User: How does a nanobody grip a site that mixes exposed tyrosine and tryptophan rings with charged side chains? It has to cover the rings without stranding the polar groups around them. The target is a MoaF-like domain-containing protein from Flammeovirgaceae.

Target sequence: MNKKDLAGKTLVYAYDNGESYQLDFEEKLVKWTCIAGSAKGYSGTEIYDFAEVAPDILFVSWLEKSREVVSAVFNLNTMKVFCSYVYEMEKHQWEGKIISFSGR

Starting nanobody: QVQLVESGGGLVQAGGSLRLSCAASGSTILFIIAGWYRQAPGKQRELVATINYAGITKYADSVKGRFTISRDNAKNTVYLQMNSLKPEDTAVYYCRHEYFTDDDEEVYWGQGTQVTVSS

Here is the predicted structure of the unmutated complex.
Amino acid sequence: MNKKDLAGKTLVYAYDNGESYQLDFEEKLVKWTCIAGSAKGYSGTEIYDFAEVAPDILFVSWLEKSREVVSAVFNLNTMKVFCSYVYEMEKHQWEGKIISFSGR
Amino acid sequence: QVQLVESGGGLVQAGGSLRLSCAASGSTILFIIAGWYRQAPGKQRELVATINYAGITKYADSVKGRFTISRDNAKNTVYLQMNSLKPEDTAVYYCRHEYFTDDDEEVYWGQGTQVTVSS
């Protein structure tokens, strides 16, 4: 799977901290939306990097304009997500569950 | 256009508390980064605290453990709870919002609110 194969797909996941996100993939851009939790209503559209690092294990990363770095691993075999979020030289790590991954 | 209005400043005795508010109006767009800055007479404006859209906060060393930044997205308002105030905290406090649209950064400042801490 490459970025062309990812285009048109939507990924929904929820972290154990109560925040939930939706990613809408295009070939070059990803739109992220917070759909539940304290950041509900925030969204952004970013240039992303992608690799399928093993069968059905997706590594997605991007840099946001306010200089946050987001790196996430989505394991579709276990339906788990792990995310590293860097802001102002401090790392935050969250984990949670994949709710759905579907095409349009 | 976004307009920021600070409130909650005033005169307080050392050891006291104040809560500053920064209400944004003129748009329903939420900030990506919001912050509080302060400027004492004869000094440069300095960062006090920031909060980003994800809720991650940062504080100046001089205020850590005493000040808390928070937000209420439903009211488009950012707060600064100031506890254990010291005379050194006397300054004009300004709120600052950053918005990012396409390739542009937009920054807005409030008018400032005076905080005076008496010894």

Reply: All structures and outcomes here are model predictions, with no experiment behind them. Numbering runs sequentially along each chain, without an antibody scheme. Each step changes the template, meaning the best design so far.

User: Does A54R strengthen or weaken the complex?

Reply: It is predicted to strengthen it. In CDR2, Ala54 reaches only the target's Tyr85. Arginine keeps that contact, adds Trp94 and Tyr21, and hydrogen-bonds to Tyr21. A long side chain with a polar tip probably suits these rings. This becomes the template.

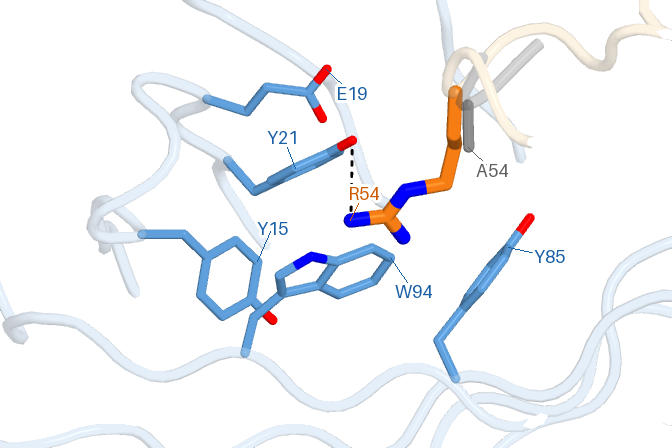
A54R near target Tyr21, Tyr85 and Trp94, with the old side chain gray, the new one orange and target residues blue. These views use one predicted model apiece and draw its polar contacts as dashes; a bond that most other predictions lack is treated as absent in the text.

User: Does Y53I+R54S+T57E outperform the template?

Reply: No, it is predicted to underperform badly, with no reliable docking. The template's Tyr53 lies against target Trp32 and Tyr42 and hydrogen-bonds to Glu64, while Thr57 only grazes target Glu90. Losing Tyr53 and Arg54 together is a plausible cause, though no change is isolated.

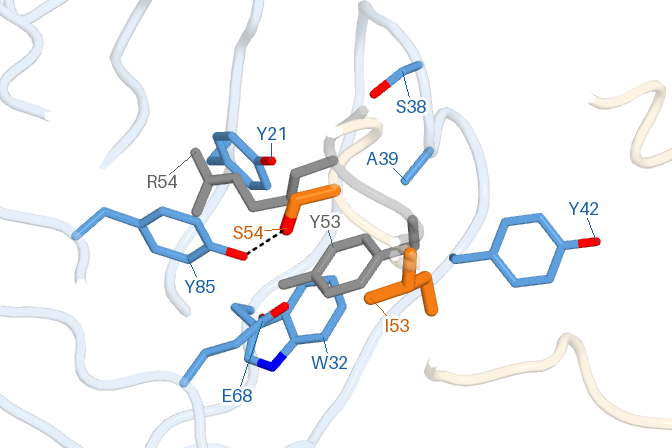
Y53I and R54S near target Tyr21, Trp32, Tyr42 and Tyr85.

User: Is binding gained or reduced with F31L+I32R+K58H?

Reply: Gained, and the predicted gain is large. In CDR1, Leu31 keeps the backbone hydrogen bond to target Tyr42. Ile32 touches only that ring, whereas Arg32 also meets target Trp32, forms a salt bridge with Glu64 and hydrogen-bonds to Ser66. His58 still touches target Glu88 but loses lysine's bond to its backbone, and holds Glu90 by a hydrogen bond instead of a salt bridge.

Elsewhere, binder Thr50, Arg71 and Glu98 gain polar links to target Tyr87, Tyr42 and Arg67, respectively. Arg32 looks influential, but the changes share the credit and all carry forward.

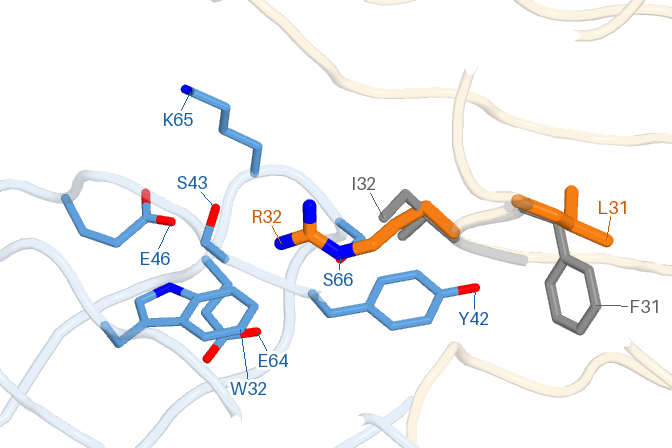
I32R and F31L near target Trp32, Tyr42, Glu64 and Ser66.

User: Is binding lost with Y53F?

Reply: Yes, predicted binding declines. Phenylalanine still meets target Trp32 and Tyr42 and adds Ala39, but has no hydroxyl to offer Glu64. The binder's Arg32 and Arg54 also lose some ring contact. The hydroxyl probably helps seat the loop, and Tyr53 stays.

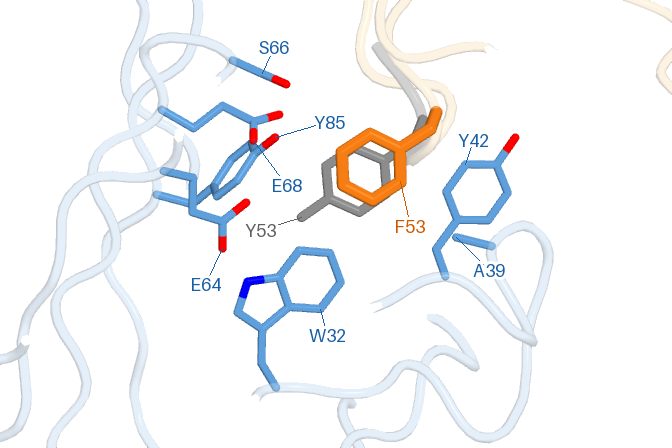
Y53F near target Trp32, Ala39, Tyr42 and Glu64.

User: True or false: the I51V variant binds less tightly than the template.

Reply: False; predicted binding is roughly equal. Either residue at this CDR2 position only brushes target Tyr87, so trimming one carbon apparently costs little. The template keeps Ile51.

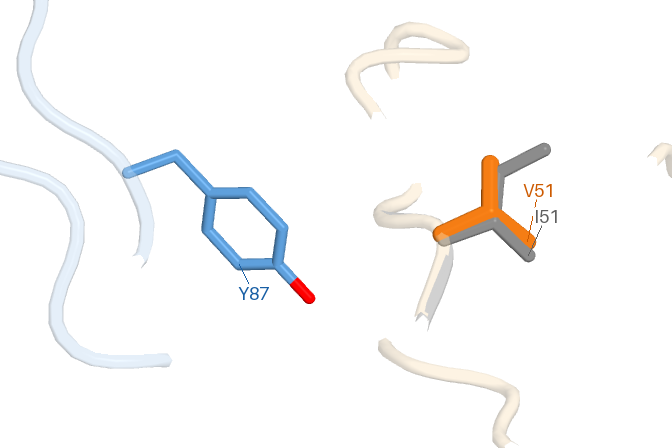
I51V near target Tyr87.

User: What should I expect of I51L+R54L+E98D?

Reply: Complex formation is predicted to be strongly disfavored. Leu51 remains marginal, while Leu54 retains target Tyr85 but loses Tyr21. In CDR3, Asp98 drops glutamate's salt bridge to target Arg67, perhaps because it is too short. Binder Arg71 also releases target Tyr42. Any of these losses could contribute.

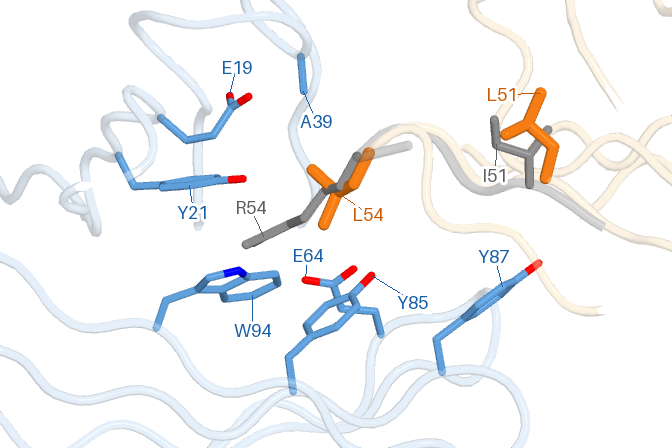
R54L and I51L near target Tyr21, Tyr85 and Tyr87.

User: Does D103E strengthen or weaken the complex?

Reply: Neither, in the prediction. Asp103 in CDR3 just skims target Lys65, and glutamate finds no lasting partner, so little seems to be at stake. The template is unchanged.

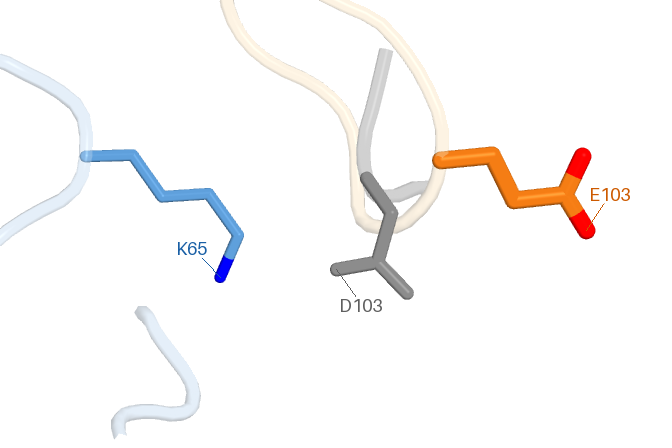
D103E near target Lys65.

User: Would R32I+Y53L+R54W outperform the template?

Reply: No, it is predicted to fall far short, and the model cannot place it convincingly. The new side chains are hydrophobic, and replace those that bond to target Glu64, Ser66 and Tyr21. This suggests that greasy bulk alone is not enough for this aromatic surface.

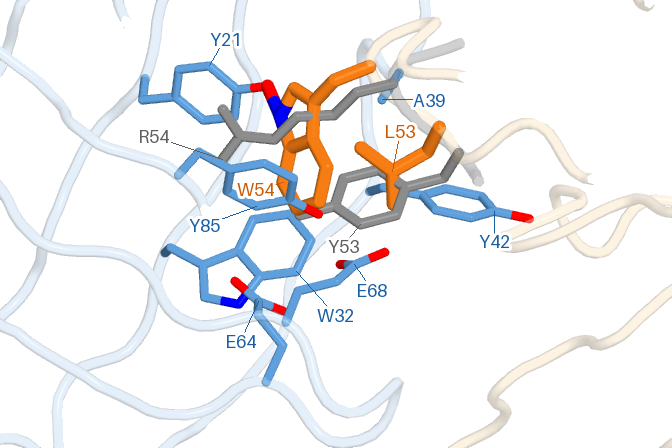
R54W and Y53L near target Tyr21, Trp32, Tyr42 and Glu64.

User: With I51F+Y53W+D103G, is binding gained or reduced?

Reply: Sharply reduced, the model predicts. Phe51 stays peripheral, and Gly103 makes a backbone hydrogen bond to target Lys65. Trp53 spreads to target Tyr21 and Ala39 but loses the Glu64 bond. Binder Phe100 gains ring contacts, yet Arg32 leaves target Trp32, Ile33 leaves Ser66, and Arg54 no longer bonds to Tyr21. The larger rings may be displacing their neighbors.

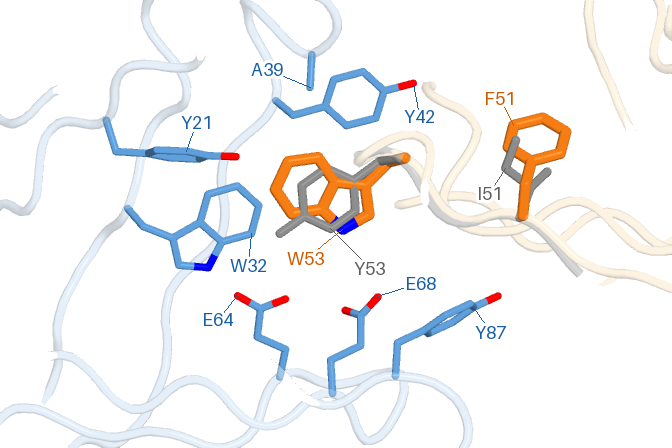
Y53W and I51F near target Tyr21, Trp32, Glu64 and Tyr87.

User: Does R32L+Y53M+T57H cost any binding?

Reply: Yes, predicted binding drops steeply. Leu32 keeps only a touch on target Ser66, Met53 still covers Trp32 and Tyr42, and His57 hardly engages. Neither Leu32 nor Met53 bonds to target Glu64, which may outweigh a new salt bridge between binder Arg54 and target Glu68.

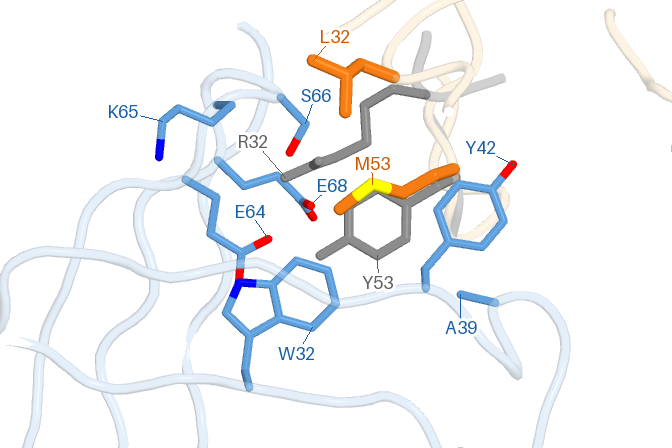
Y53M and R32L near target Trp32, Tyr42, Glu64 and Ser66.

User: True or false: L30T+L31R+D103E binds less tightly than the template.

Reply: False; the two are predicted to bind about equally. Target Tyr42 loses its contact with binder position 30 and its hydrogen bonds from position 31 and Arg71. Binder Ile29 picks up target Gly41, and Glu103 stays unpaired. The contacts don't explain why this costs so little. The template stands.

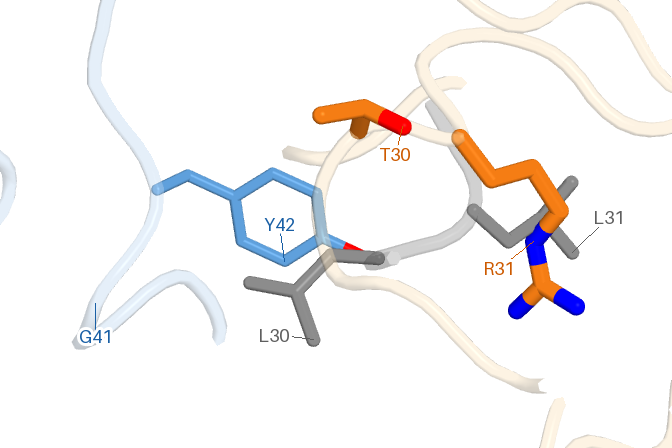
L31R and L30T near target Gly41 and Tyr42.

User: What is the prediction for T28G+L30N+F100I?

Reply: Complex formation is predicted to be favored. Position 28 has no lasting target contact either way, and Asn30 largely withdraws from target Tyr42. Ile100 rests against target Lys65 and Ser66, as phenylalanine does. The notable gain is at binder Asp102, which now hydrogen-bonds to the side chain and backbone of target Thr45. A smaller residue at 100 may let CDR3 settle closer, though it is not tested alone. This is the new template.

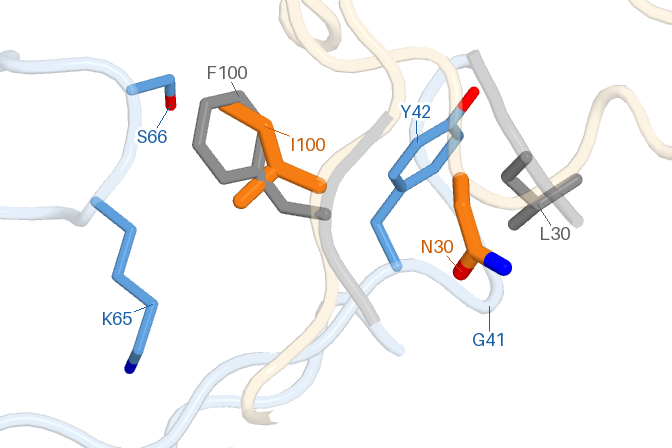
F100I and L30N near target Tyr42, Lys65 and Ser66.

User: Does I33Y+R54I+I100P make the complex stronger or weaker?

Reply: Much weaker, by prediction. Tyr33 gives up isoleucine's contact with target Ser66 while reaching Lys65, Arg67 and Glu68, hydrogen-bonding to the last. But Ile54 loses target Tyr21, Pro100 scarcely meets Lys65, and binder Asp102 loses its bonds to Thr45. The new contacts apparently cannot repay these losses.

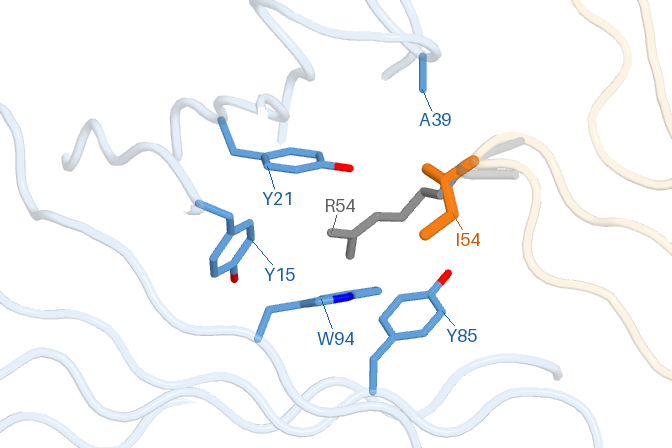
R54I near target Tyr21, Ala39, Tyr85 and Trp94.

User: Does R32Y+I33R+I51A outperform the template?

Reply: No, it is predicted to do far worse. Tyr32 loses arginine's contact with target Tyr42 and its hydrogen bonds to Ser66 and the Ser43 backbone. Arg33 gains polar links, including a salt bridge to target Glu88, but sits near positively charged Arg67, which probably repels it. Ala51 remains marginal, and binder Asp102 leaves target Thr45.

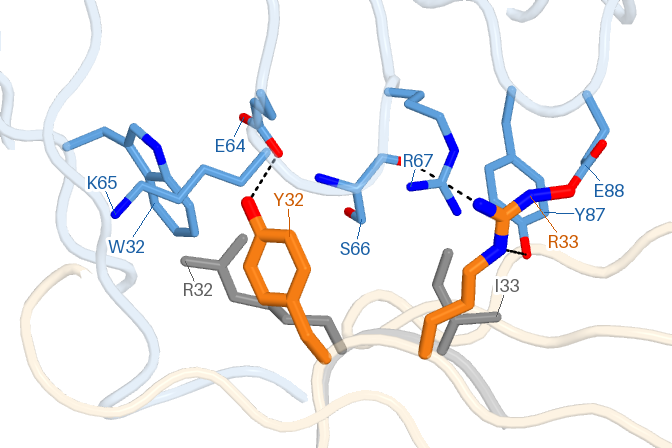
R32Y and I33R near target Trp32, Ser66, Arg67 and Glu88.

User: Is binding gained or reduced with N30Y+R54Y+D102A?

Reply: Predicted binding is greatly reduced, and no trustworthy complex emerges. Asn30 has little contact to lose, but the other changes remove Arg54, which bonds to target Tyr21, and Asp102, which links to Thr45 and Lys65. Disturbing CDR2 and CDR3 together may be too much.

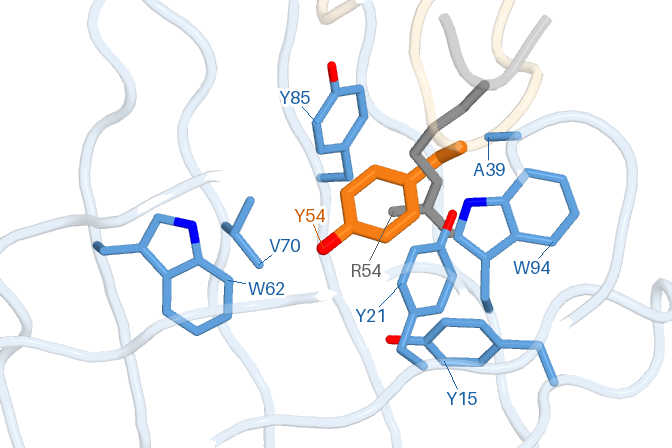
R54Y near target Tyr21, Tyr85 and Trp94.

User: Is binding lost with I33L?

Reply: Yes, and the predicted loss is large. Leucine keeps target Tyr87 but misses Ser66, and binder His58 loses its hydrogen bond to target Glu90. Because the two residues are isomers, shape is the likely cause: isoleucine branches closer to the backbone and may fit this gap better.

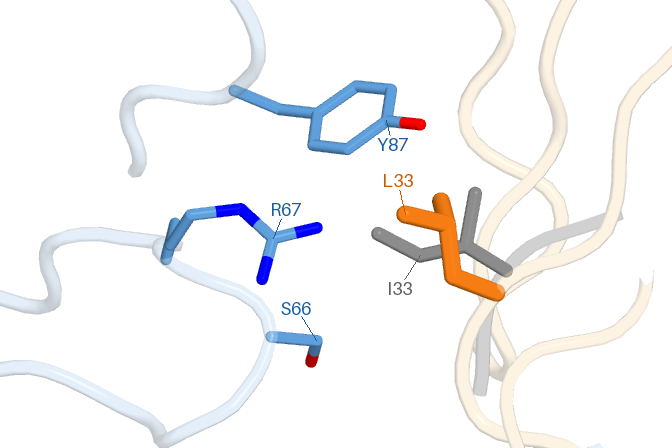
I33L near target Ser66, Arg67 and Tyr87.

User: Which design is best overall?

Reply: The one carrying T28G+L30N+F31L+I32R+A54R+K58H+F100I, predicted to bind far better than the start, with a confidently modelled interface.

Final nanobody: QVQLVESGGGLVQAGGSLRLSCAASGSGINLRIAGWYRQAPGKQRELVATINYRGITHYADSVKGRFTISRDNAKNTVYLQMNSLKPEDTAVYYCRHEYITDDDEEVYWGQGTQVTVSS

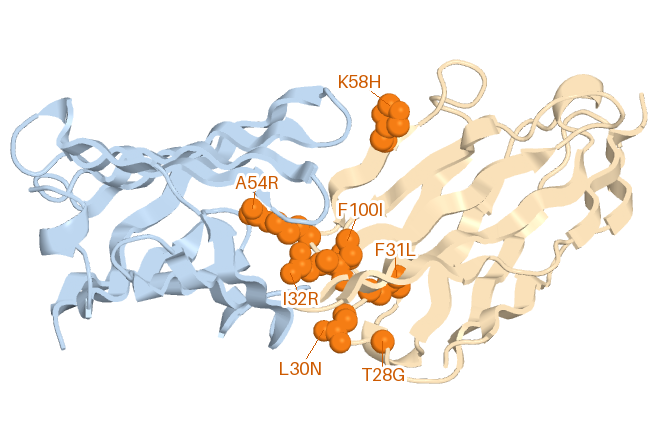
The final complex, with the target pale blue, the binder pale orange and side chains that differ from the start as orange spheres.

User: So what does this target want from a binder?

Reply: The predictions favor side chains that cover its rings while hydrogen-bonding nearby. Single changes support binder Arg54 against target Tyr21, Tyr85 and Trp94, Tyr53 with its hydroxyl on Glu64, and Ile33 between Ser66 and Tyr87. Combined changes support Arg32 across target Trp32, Tyr42 and Ser66.

Around this core, binder Asn52 bonds to target Glu68 and Tyr85, Ile56 covers the rings around Trp94, and His58 bonds to Glu90. In CDR3, acidic Glu98 and Asp102 meet target Arg67 and Lys65, with Asp102 also holding Thr45. These roles are not tested singly.

Conservative changes at binder positions 51 and 103 look tolerable. The predictions argue against purely hydrophobic replacements at 32, 53 and 54, reshaping Ile33, and placing positive charge beside target Arg67.